The target is a helix-turn-helix transcriptional regulator from Bacilli: MIYQRIKKLADLNEVSIYRVERDSGLSNGAISKWGRTANQTPSSESLKKVADYFGVSVDFLLDSKQKNKVMK

The starting nanobody, numbered sequentially along its chain, is: QVQLVESGGGLVQSGDSLRLSCTASGRSISNFFLGWYRQAPGKRRELVADITINGREYYADSVKGRFTISRDNTKDTVYLQMNSLKPEDTAVYYCNAVNFGEMVSYWGKGTQVTVSS

Co-folded model of the target and the binder:
Amino acid sequence: MIYQRIKKLADLNEVSIYRVERDSGLSNGAISKWGRTANQTPSSESLKKVADYFGVSVDFLLDSKQKNKVMK
Amino acid sequence: QVQLVESGGGLVQSGDSLRLSCTASGRSISNFFLGWYRQAPGKRRELVADITINGREYYADSVKGRFTISRDNTKDTVYLQMNSLKPEDTAVYYCNAVNFGEMVSYWGKGTQVTVSS
């Protein structure tokens, strides 16, 4: 879920997951691991780093049905 | 809506420099990823360089060391300084701006760069 969300954002800018990991300050393979196993839950620190990279909120990154969009 | 207008293209000789500018209108682009792409005749559009919201730069291998991307958020402008131009740099250069929170991408009309030997 979170992996597919990040992949969708990265694809909008034609950016590889490797670039997102590197430029967010994560270890190589960190985001890819989230896509491979259901038990790999990103830390709040890692989520914040990725959110900052994209210029979005952590809530937007988690796709928690942003209240503004759901209510419309 | 954001409109992007590129300028600074032209005909130059191998070894020359050019500086491309792309100015956005309609809204501030301070929270946008900005990039330069190029497309030569008969080829796919390719990424040349981009710059993140926080100012981190990325370059295609073919231009690394010769091209520099920069942004000036107070002018809503992104630049591409192109040094040591080669004939293979000949292409239409397009400005791109992406807002991930809105899931939107905007493109300019492009500016022609032609490098003769």
């Amino acid at each position: 879920m979170i992996y597919q969300r990040i992949k969708k954002l990265a694809d909008l800018n034609e950016v590889s997951i490797y670039r997102v990991e590197r430029d967010s300050g994560l270890s190589n393979g960190a985001i890819s691991k989230w896509g491979r196993t259901a038990n790999q839950t990103p830390s709040s620190e890692s989520l914040k780093k990725v959110a900052d990279y994209f210029g979005v909120s952590v809530d937007f990154l988690l796709d928690s049905k942003q209240k503004n969009k759901v209510m419309k | 809506q954001v409109q992007l207008v590129e300028s600074g293209g032209g005909l130059v000789q191998s070894g020359d420099s050019l500086r491309l500018s792309c100015t956005a209108s309609g809204r501030s682009i301070s929270n946008f990823f900005l990039g330069w792409y190029r497309q030569a005749p008969g080829k796919r559009r390719e990424l040349v360089a981009d710059i993140t919201i926080n100012g981190r730069e990325y370059y295609a291998d073919s231009v690394k060391g010769r091209f520099t991307i920069s942004r000036d958020n107070t002018k809503d402008t992104v630049y591409l300084q192109m040094n040591s131009l080669k004939p293979e740099d000949t292409a239409v250069y397009y400005c791109n701006a992406v807002n991930f929170g809105e899931m939107v991408s905007y493109w300019g009309k492009g500016t022609q760069v032609t490098v003769s030997s």

Every structure and every effect on binding described here comes from computation, not from an experiment.

## Asn31

We begin in the binder's CDR1 with Asn31 to Lys. The asparagine hydrogen-bonds to the backbone of target Gly55. Predicted binding is about unchanged, so the starting design remains our template, the best design so far. Lysine finds no steady contact, which suggests the bond is dispensable here.

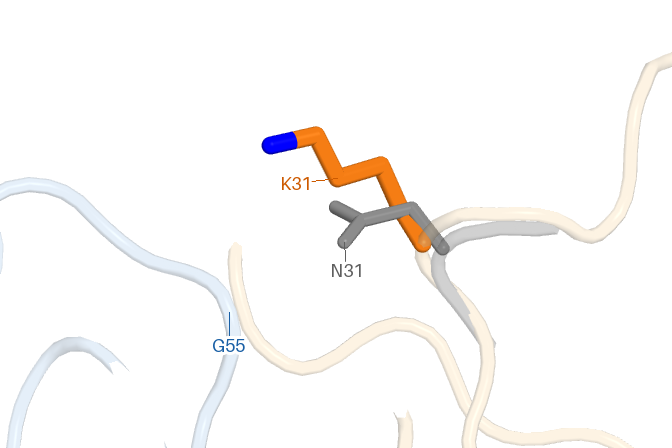
Asn31 to Lys near target Gly55, with the old side chain gray, the new one orange and the target blue. Here and below, any dashes link polar atoms that lie close in one sampled model; the discussion ignores those that don't recur across predictions.

## Asp50, Gly101 and Ser105

Next come Asp50 to Thr, Gly101 to Asp and Ser105 to Tyr. In CDR2, Asp50 forms a salt bridge with target Arg19; in CDR3, Gly101 grazes target Val56 and Phe60, and Ser105 grazes Leu12. The variant underperforms in silico and cannot be placed reliably. Losing the charge pair may be responsible, though no substitution is isolated.

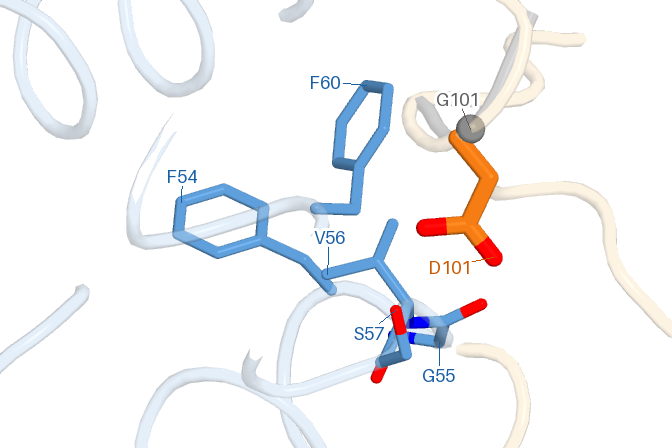
Gly101 to Asp, overlaid on the template's pose, near target Val56 and Phe60.

## Gly101

Now we change only Gly101 to Asn, where glycine scarcely reaches target Val56 and Phe60. The variant ties with the template in silico and is not kept. Asparagine rests against Val56 and hydrogen-bonds to the Gly55 backbone, so a side chain fits, apparently without adding much.

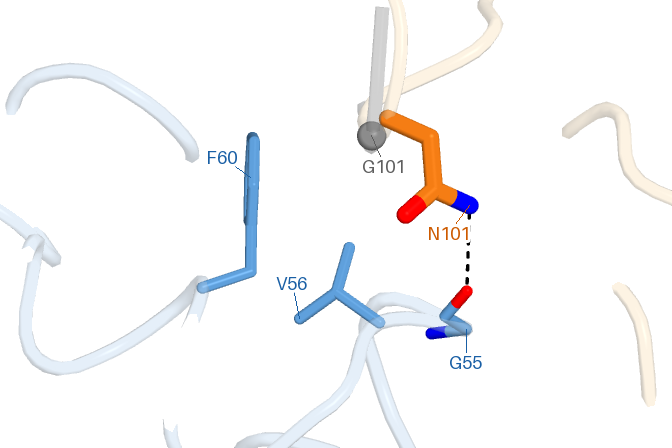
Gly101 to Asn beside target Gly55, Val56 and Phe60.

## Gly101 again

At the same lightly touching position, take Gly101 to Tyr. It is predicted to bind about as well, and the template stays. The ring lies against target Val56 and Phe60, and tyrosine hydrogen-bonds to the Ser57 backbone. Binder Val98 loses target Leu12, however, perhaps cancelling the gain.

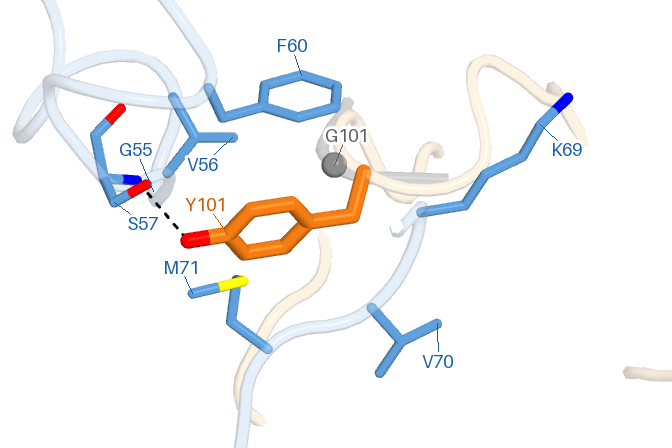
Gly101 to Tyr with target Val56, Ser57 and Phe60.

## Asp50, Ile53 and Phe100

This variant combines Asp50 to Ser, Ile53 to Val and Phe100 to Thr. Asp50 pairs with target Arg19, Ile53 in CDR2 skims target residues 53 to 55, and Phe100 in CDR3 sits against target Leu9, Leu12, Asn13 and Phe54. Predicted binding is worse, with no dependable pose. Removing either the salt bridge or the large ring could explain it.

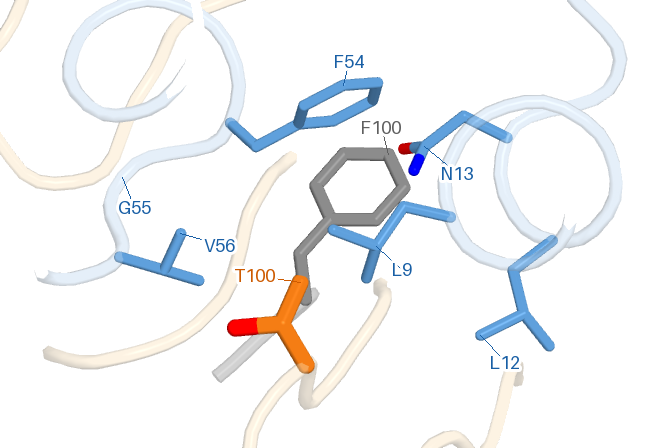
Phe100 to Thr among target Leu9, Leu12, Asn13 and Phe54.

## Phe100

Consider Phe100 to Ile alone, replacing the ring that meets target Leu9, Leu12, Asn13 and Phe54. It underperforms in silico, and its placement is uncertain. Hydrophobicity alone seems insufficient; a branched side chain may be the wrong shape for this site.

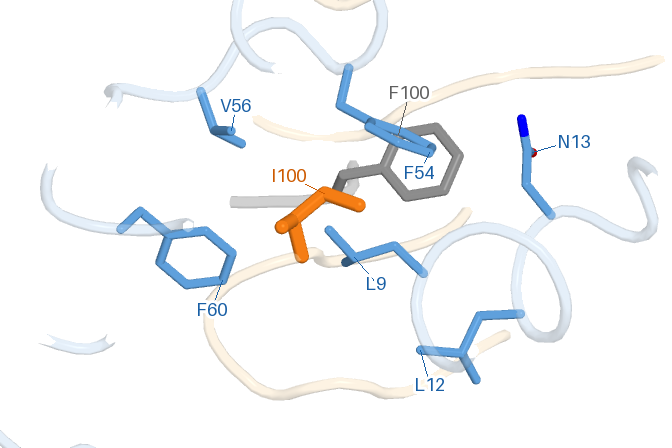
Phe100 to Ile near target Leu9, Leu12, Asn13 and Phe54.

## Phe33

Back in CDR1, we have Phe33 to Ile. The phenylalanine leans on target Asn13 and Tyr53. The variant is predicted to bind worse and settles into no clear pose. Isoleucine probably cannot replace the broad, flat face of the ring.

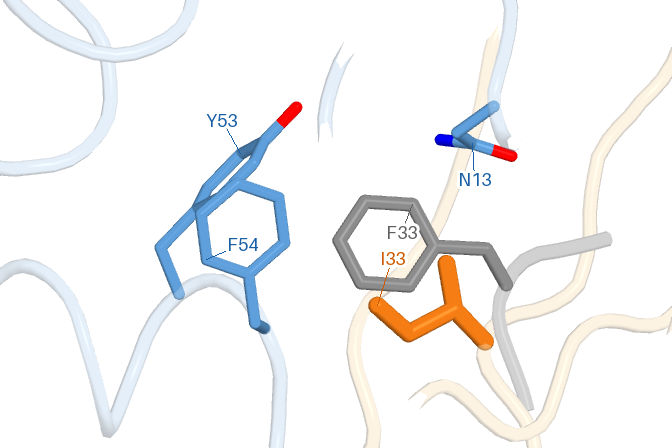
Phe33 to Ile beside target Asn13, Tyr53 and Phe54.

## Ile53

Ile53 to Val trims a binder residue that only brushes target Tyr53, Phe54 and Gly55. In silico it performs much like the template, which we retain. Valine makes no lasting contact, while neighboring Thr52 now meets target Tyr53. The missing methyl group seems to matter little.

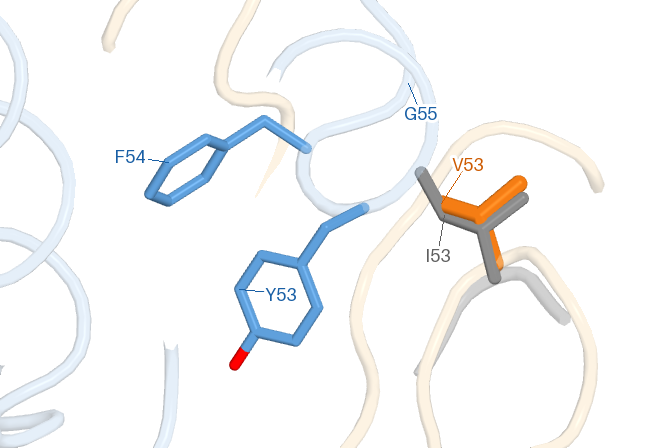
Ile53 to Val near target Tyr53, Phe54 and Gly55.

## Phe100 again

With Phe100 to Asn, a small amide replaces the ring lying on target Leu9, Leu12, Asn13 and Phe54. This variant outperforms the template in silico and takes its place.

Asparagine keeps contact with Leu9 and Phe54 and hydrogen-bonds to Asn13 and the Phe54 backbone. The site looks greasy, but it holds polar partners that neither phenylalanine nor isoleucine can satisfy, which likely explains the gain. Elsewhere, binder framework residue Tyr37 reaches target Glu14, and binder Arg56 trades its backbone hydrogen bond with target Asp23 for a salt bridge.

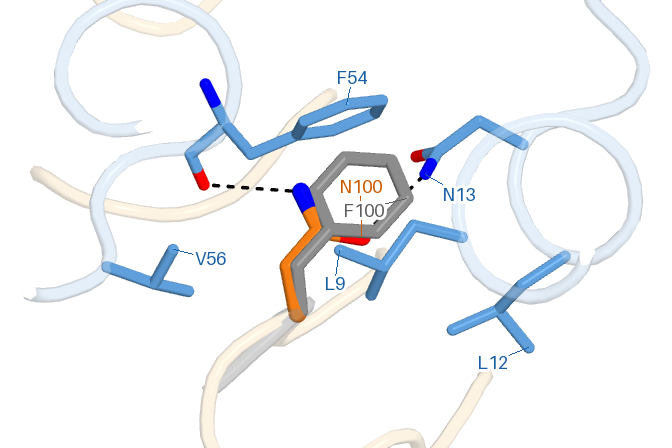
Phe100 to Asn with target Leu9, Asn13 and Phe54.

## Phe33 again

On this template we try Phe33 to Gln, where the ring now contacts target Asn13, Tyr53 and Phe54. Predicted binding is far worse. Glutamine hardly reaches Asn13 and Tyr53, binder Tyr37 loses target Glu14, and binder Val98 loses Asn13. Together with the isoleucine result, this suggests the ring supports the surrounding interface.

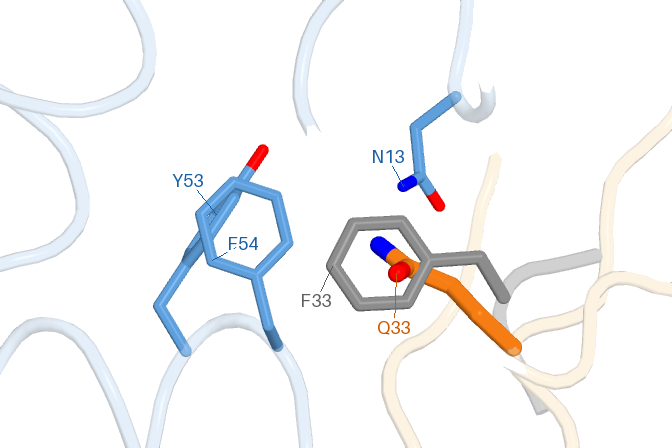
Phe33 to Gln near target Asn13, Tyr53 and Phe54.

## Thr52, Arg56 and Val98

Here the substitutions are Thr52 to Met, Arg56 to Lys and Val98 to Met. In CDR2, Thr52 touches target Tyr53, and Arg56 pairs with target Asp23 while lying near the like-charged Arg22. In CDR3, Val98 contacts target Leu12 and Asn13. The variant underperforms badly in silico, with no trustworthy pose. The longer methionines may crowd the interface, but the effects cannot be separated.

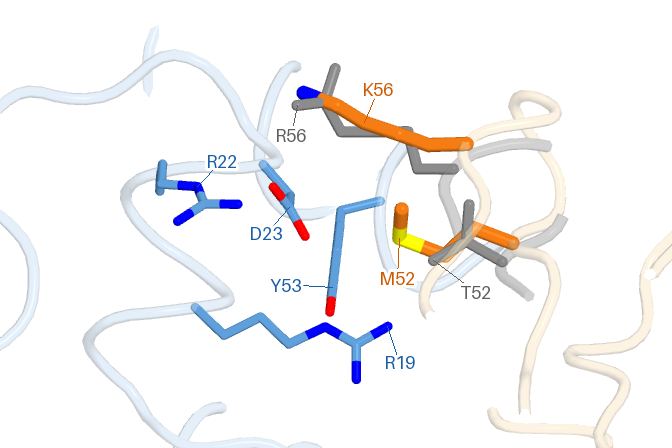
Arg56 to Lys and Thr52 to Met near target Arg22, Asp23 and Tyr53.

## Asp50, Arg56 and Val98

Asp50 to Tyr and Arg56 to Tyr replace the partners of target Arg19 and Asp23, while Val98 to Ser alters the residue against target Leu12 and Asn13. The combination is predicted to bind much worse.

Tyr50 contacts target Val15 and Tyr53 and hydrogen-bonds to Asp23 and Tyr53. Ser98 keeps Leu12 and bonds to Asn13, while Tyr56 has no stable partner. The new bonds plausibly fail to repay the lost salt bridges.

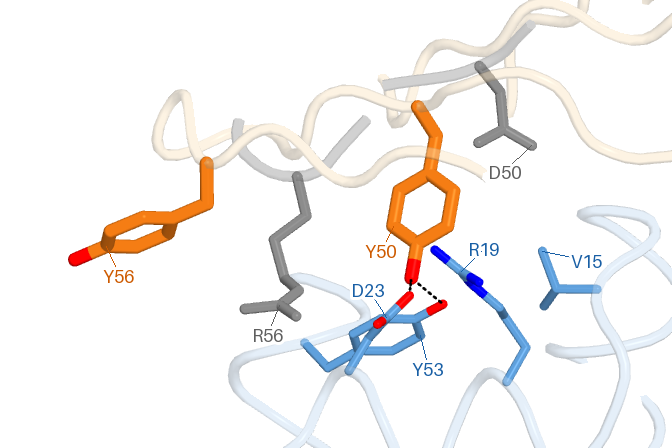
Asp50 to Tyr and Arg56 to Tyr with target Val15, Arg19, Asp23 and Tyr53.

## Asn54, Asn100 and Gly101

We move to Asn54 to Val, Asn100 to Met and Gly101 to Leu. Asn54 in CDR2 grazes target Asp52, Asn100 bonds to target Asn13 and the Phe54 backbone, and Gly101 skims target Val56 and Phe60. In silico the variant underperforms by a wide margin, and its pose is unresolved. Losing the Asn100 hydrogen bonds is one likely contributor.

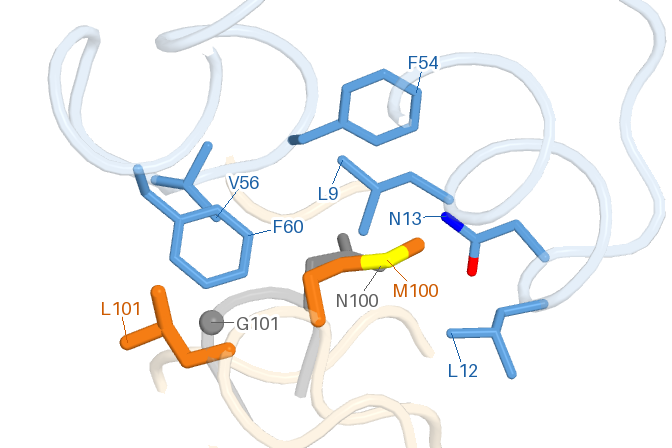
Asn100 to Met and Gly101 to Leu near target Asn13, Phe54, Val56 and Phe60.

## Ser105

Ser105 to Thr adds a methyl group to a binder residue in faint contact with target Leu12. Predicted binding hardly moves, so serine stays. Threonine touches just as lightly, as we might expect at the rim of an interface.

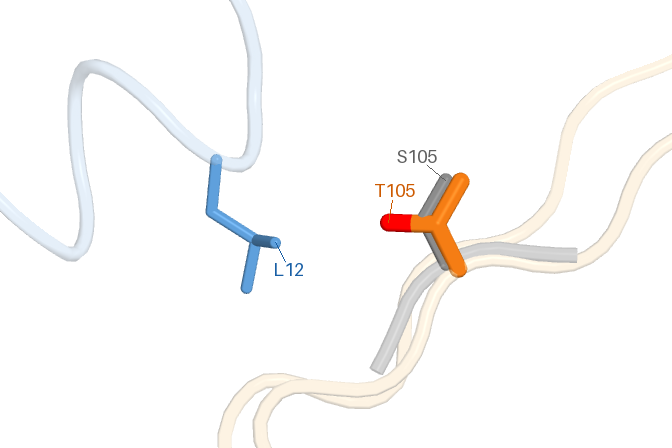
Ser105 to Thr beside target Leu12.

## Gly101 once more

Now take Gly101 to Gln, with glycine still only grazing target Val56 and Phe60. The variant is predicted to bind better and becomes the template.

Glutamine lies against both residues and hydrogen-bonds to the target Ser57 backbone, and binder Asn31 regains its bond to target Gly55. Glutamine may supply reach that asparagine lacks without tyrosine's bulk, although those two were tried before Asn100 was present.

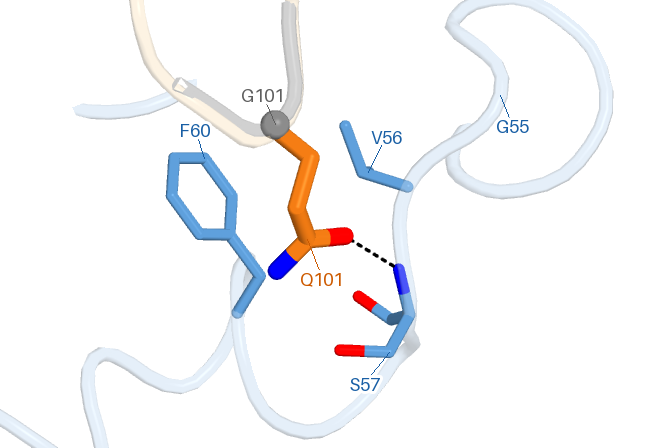
Gly101 to Gln with target Val56, Ser57 and Phe60.

## Met103

Further along CDR3 comes Met103 to Trp. The methionine nestles against target Lys8, Leu9 and Phe60. Predicted binding is far worse, and no convincing pose emerges. A rigid double ring is probably too large for a space that a flexible chain can fill.

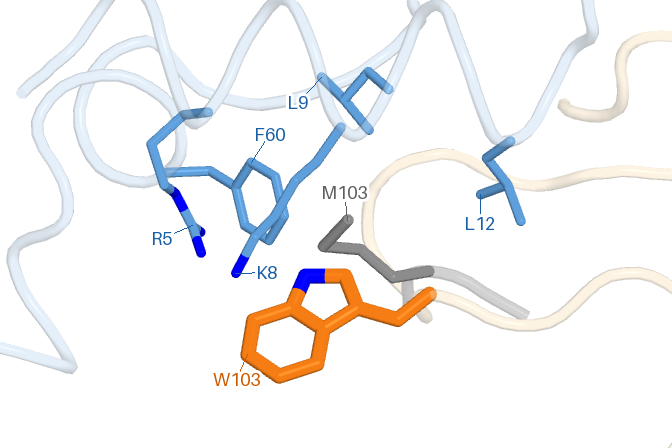
Met103 to Trp, overlaid on the template's pose, near target Lys8, Leu9 and Phe60.

## Asn54, Arg56 and Tyr58

Within CDR2 we make Asn54 to Leu, Arg56 to His and Tyr58 to His. Asn54 brushes target Asp52, Arg56 now simply rests on target Asp23, and Tyr58 lies on target Arg19. The variant outperforms the template in silico, and all three substitutions carry forward.

Leu54 gains contact with target Tyr53, while the histidines keep their predecessors' partners. Added hydrophobic contact may help, as may less positive charge near the target's arginines, but neither is tested alone.

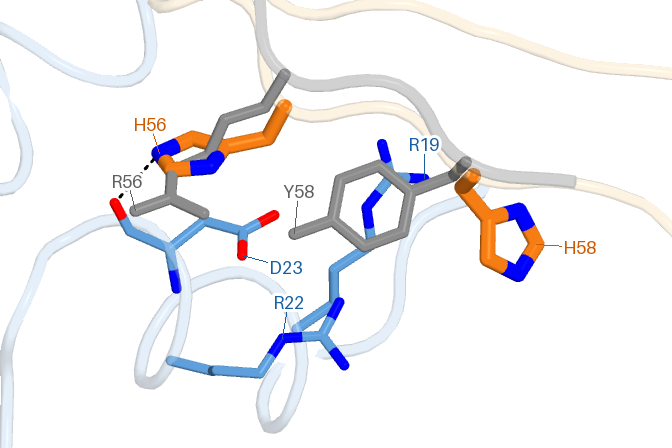
Tyr58 to His and Arg56 to His with target Arg19, Arg22 and Asp23.

## His56, His58 and Asn100

This variant carries His56 to Val, His58 to Phe and Asn100 to Gly. The histidines touch target Asp23 and Arg19, and Asn100 bonds to target Asn13 and the Phe54 backbone. It underperforms heavily in silico.

Val56 and Phe58 on the binder keep the histidines' contacts, but Gly100 loses both hydrogen bonds, making it the likeliest cause. Other contacts shift too: binder Phe33 leaves target Phe54, and Leu54 moves from target Tyr53 to Asp52. New contacts from binder Arg45 to target Glu14 and Met103 to target Leu12 apparently do not compensate.

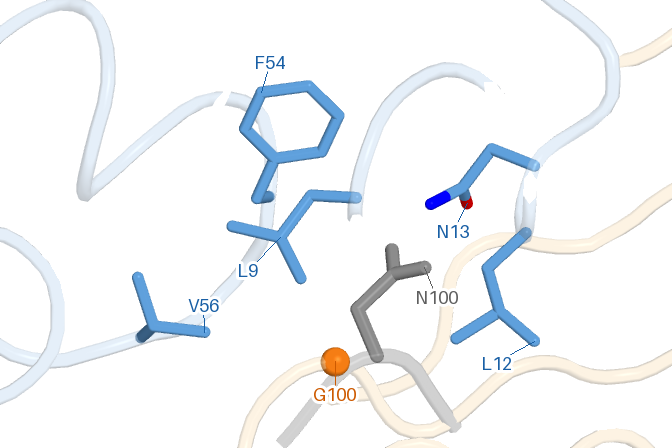
Asn100 to Gly near target Leu9, Asn13 and Phe54.

## What this target wants

The best design carries Asn54 to Leu, Arg56 to His, Tyr58 to His, Phe100 to Asn and Gly101 to Gln: QVQLVESGGGLVQSGDSLRLSCTASGRSISNFFLGWYRQAPGKRRELVADITILGHEHYADSVKGRFTISRDNTKDTVYLQMNSLKPEDTAVYYCNAVNNQEMVSYWGKGTQVTVSS

It is predicted to bind far better than the starting nanobody, with moderate confidence in the modelled interface.

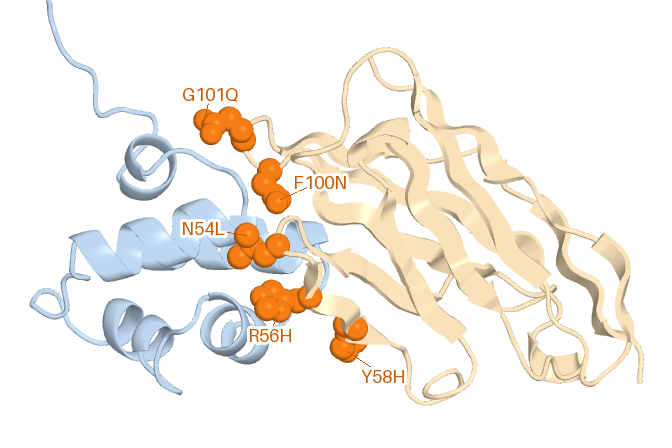
The final complex, with the target pale blue, the binder pale orange and substituted side chains as orange spheres.

The predictions favor small or flexible amides in CDR3: Asn100 to hydrogen-bond with target Asn13 and the Phe54 backbone, and Gln101 to cover target Val56 and Phe60 while bonding to the Ser57 backbone. Around them, they favor the aromatic Phe33 against target Asn13, Tyr53 and Phe54, and the pliable Met103 against target Lys8, Leu9 and Phe60.

With less certainty, because these positions changed only in groups, they favor acidic Asp50 opposite target Arg19, compact Val98 against target Leu12, and Leu54, His56 and His58 together facing target Tyr53, Asp23 and Arg19. Binder positions 31, 53 and 105 tolerate the substitutions tried. The predictions argue against giving up the ring at 33, putting isoleucine at 100 or tryptophan at 103, and combinations that remove Asp50 or the hydrogen bonds of Asn100.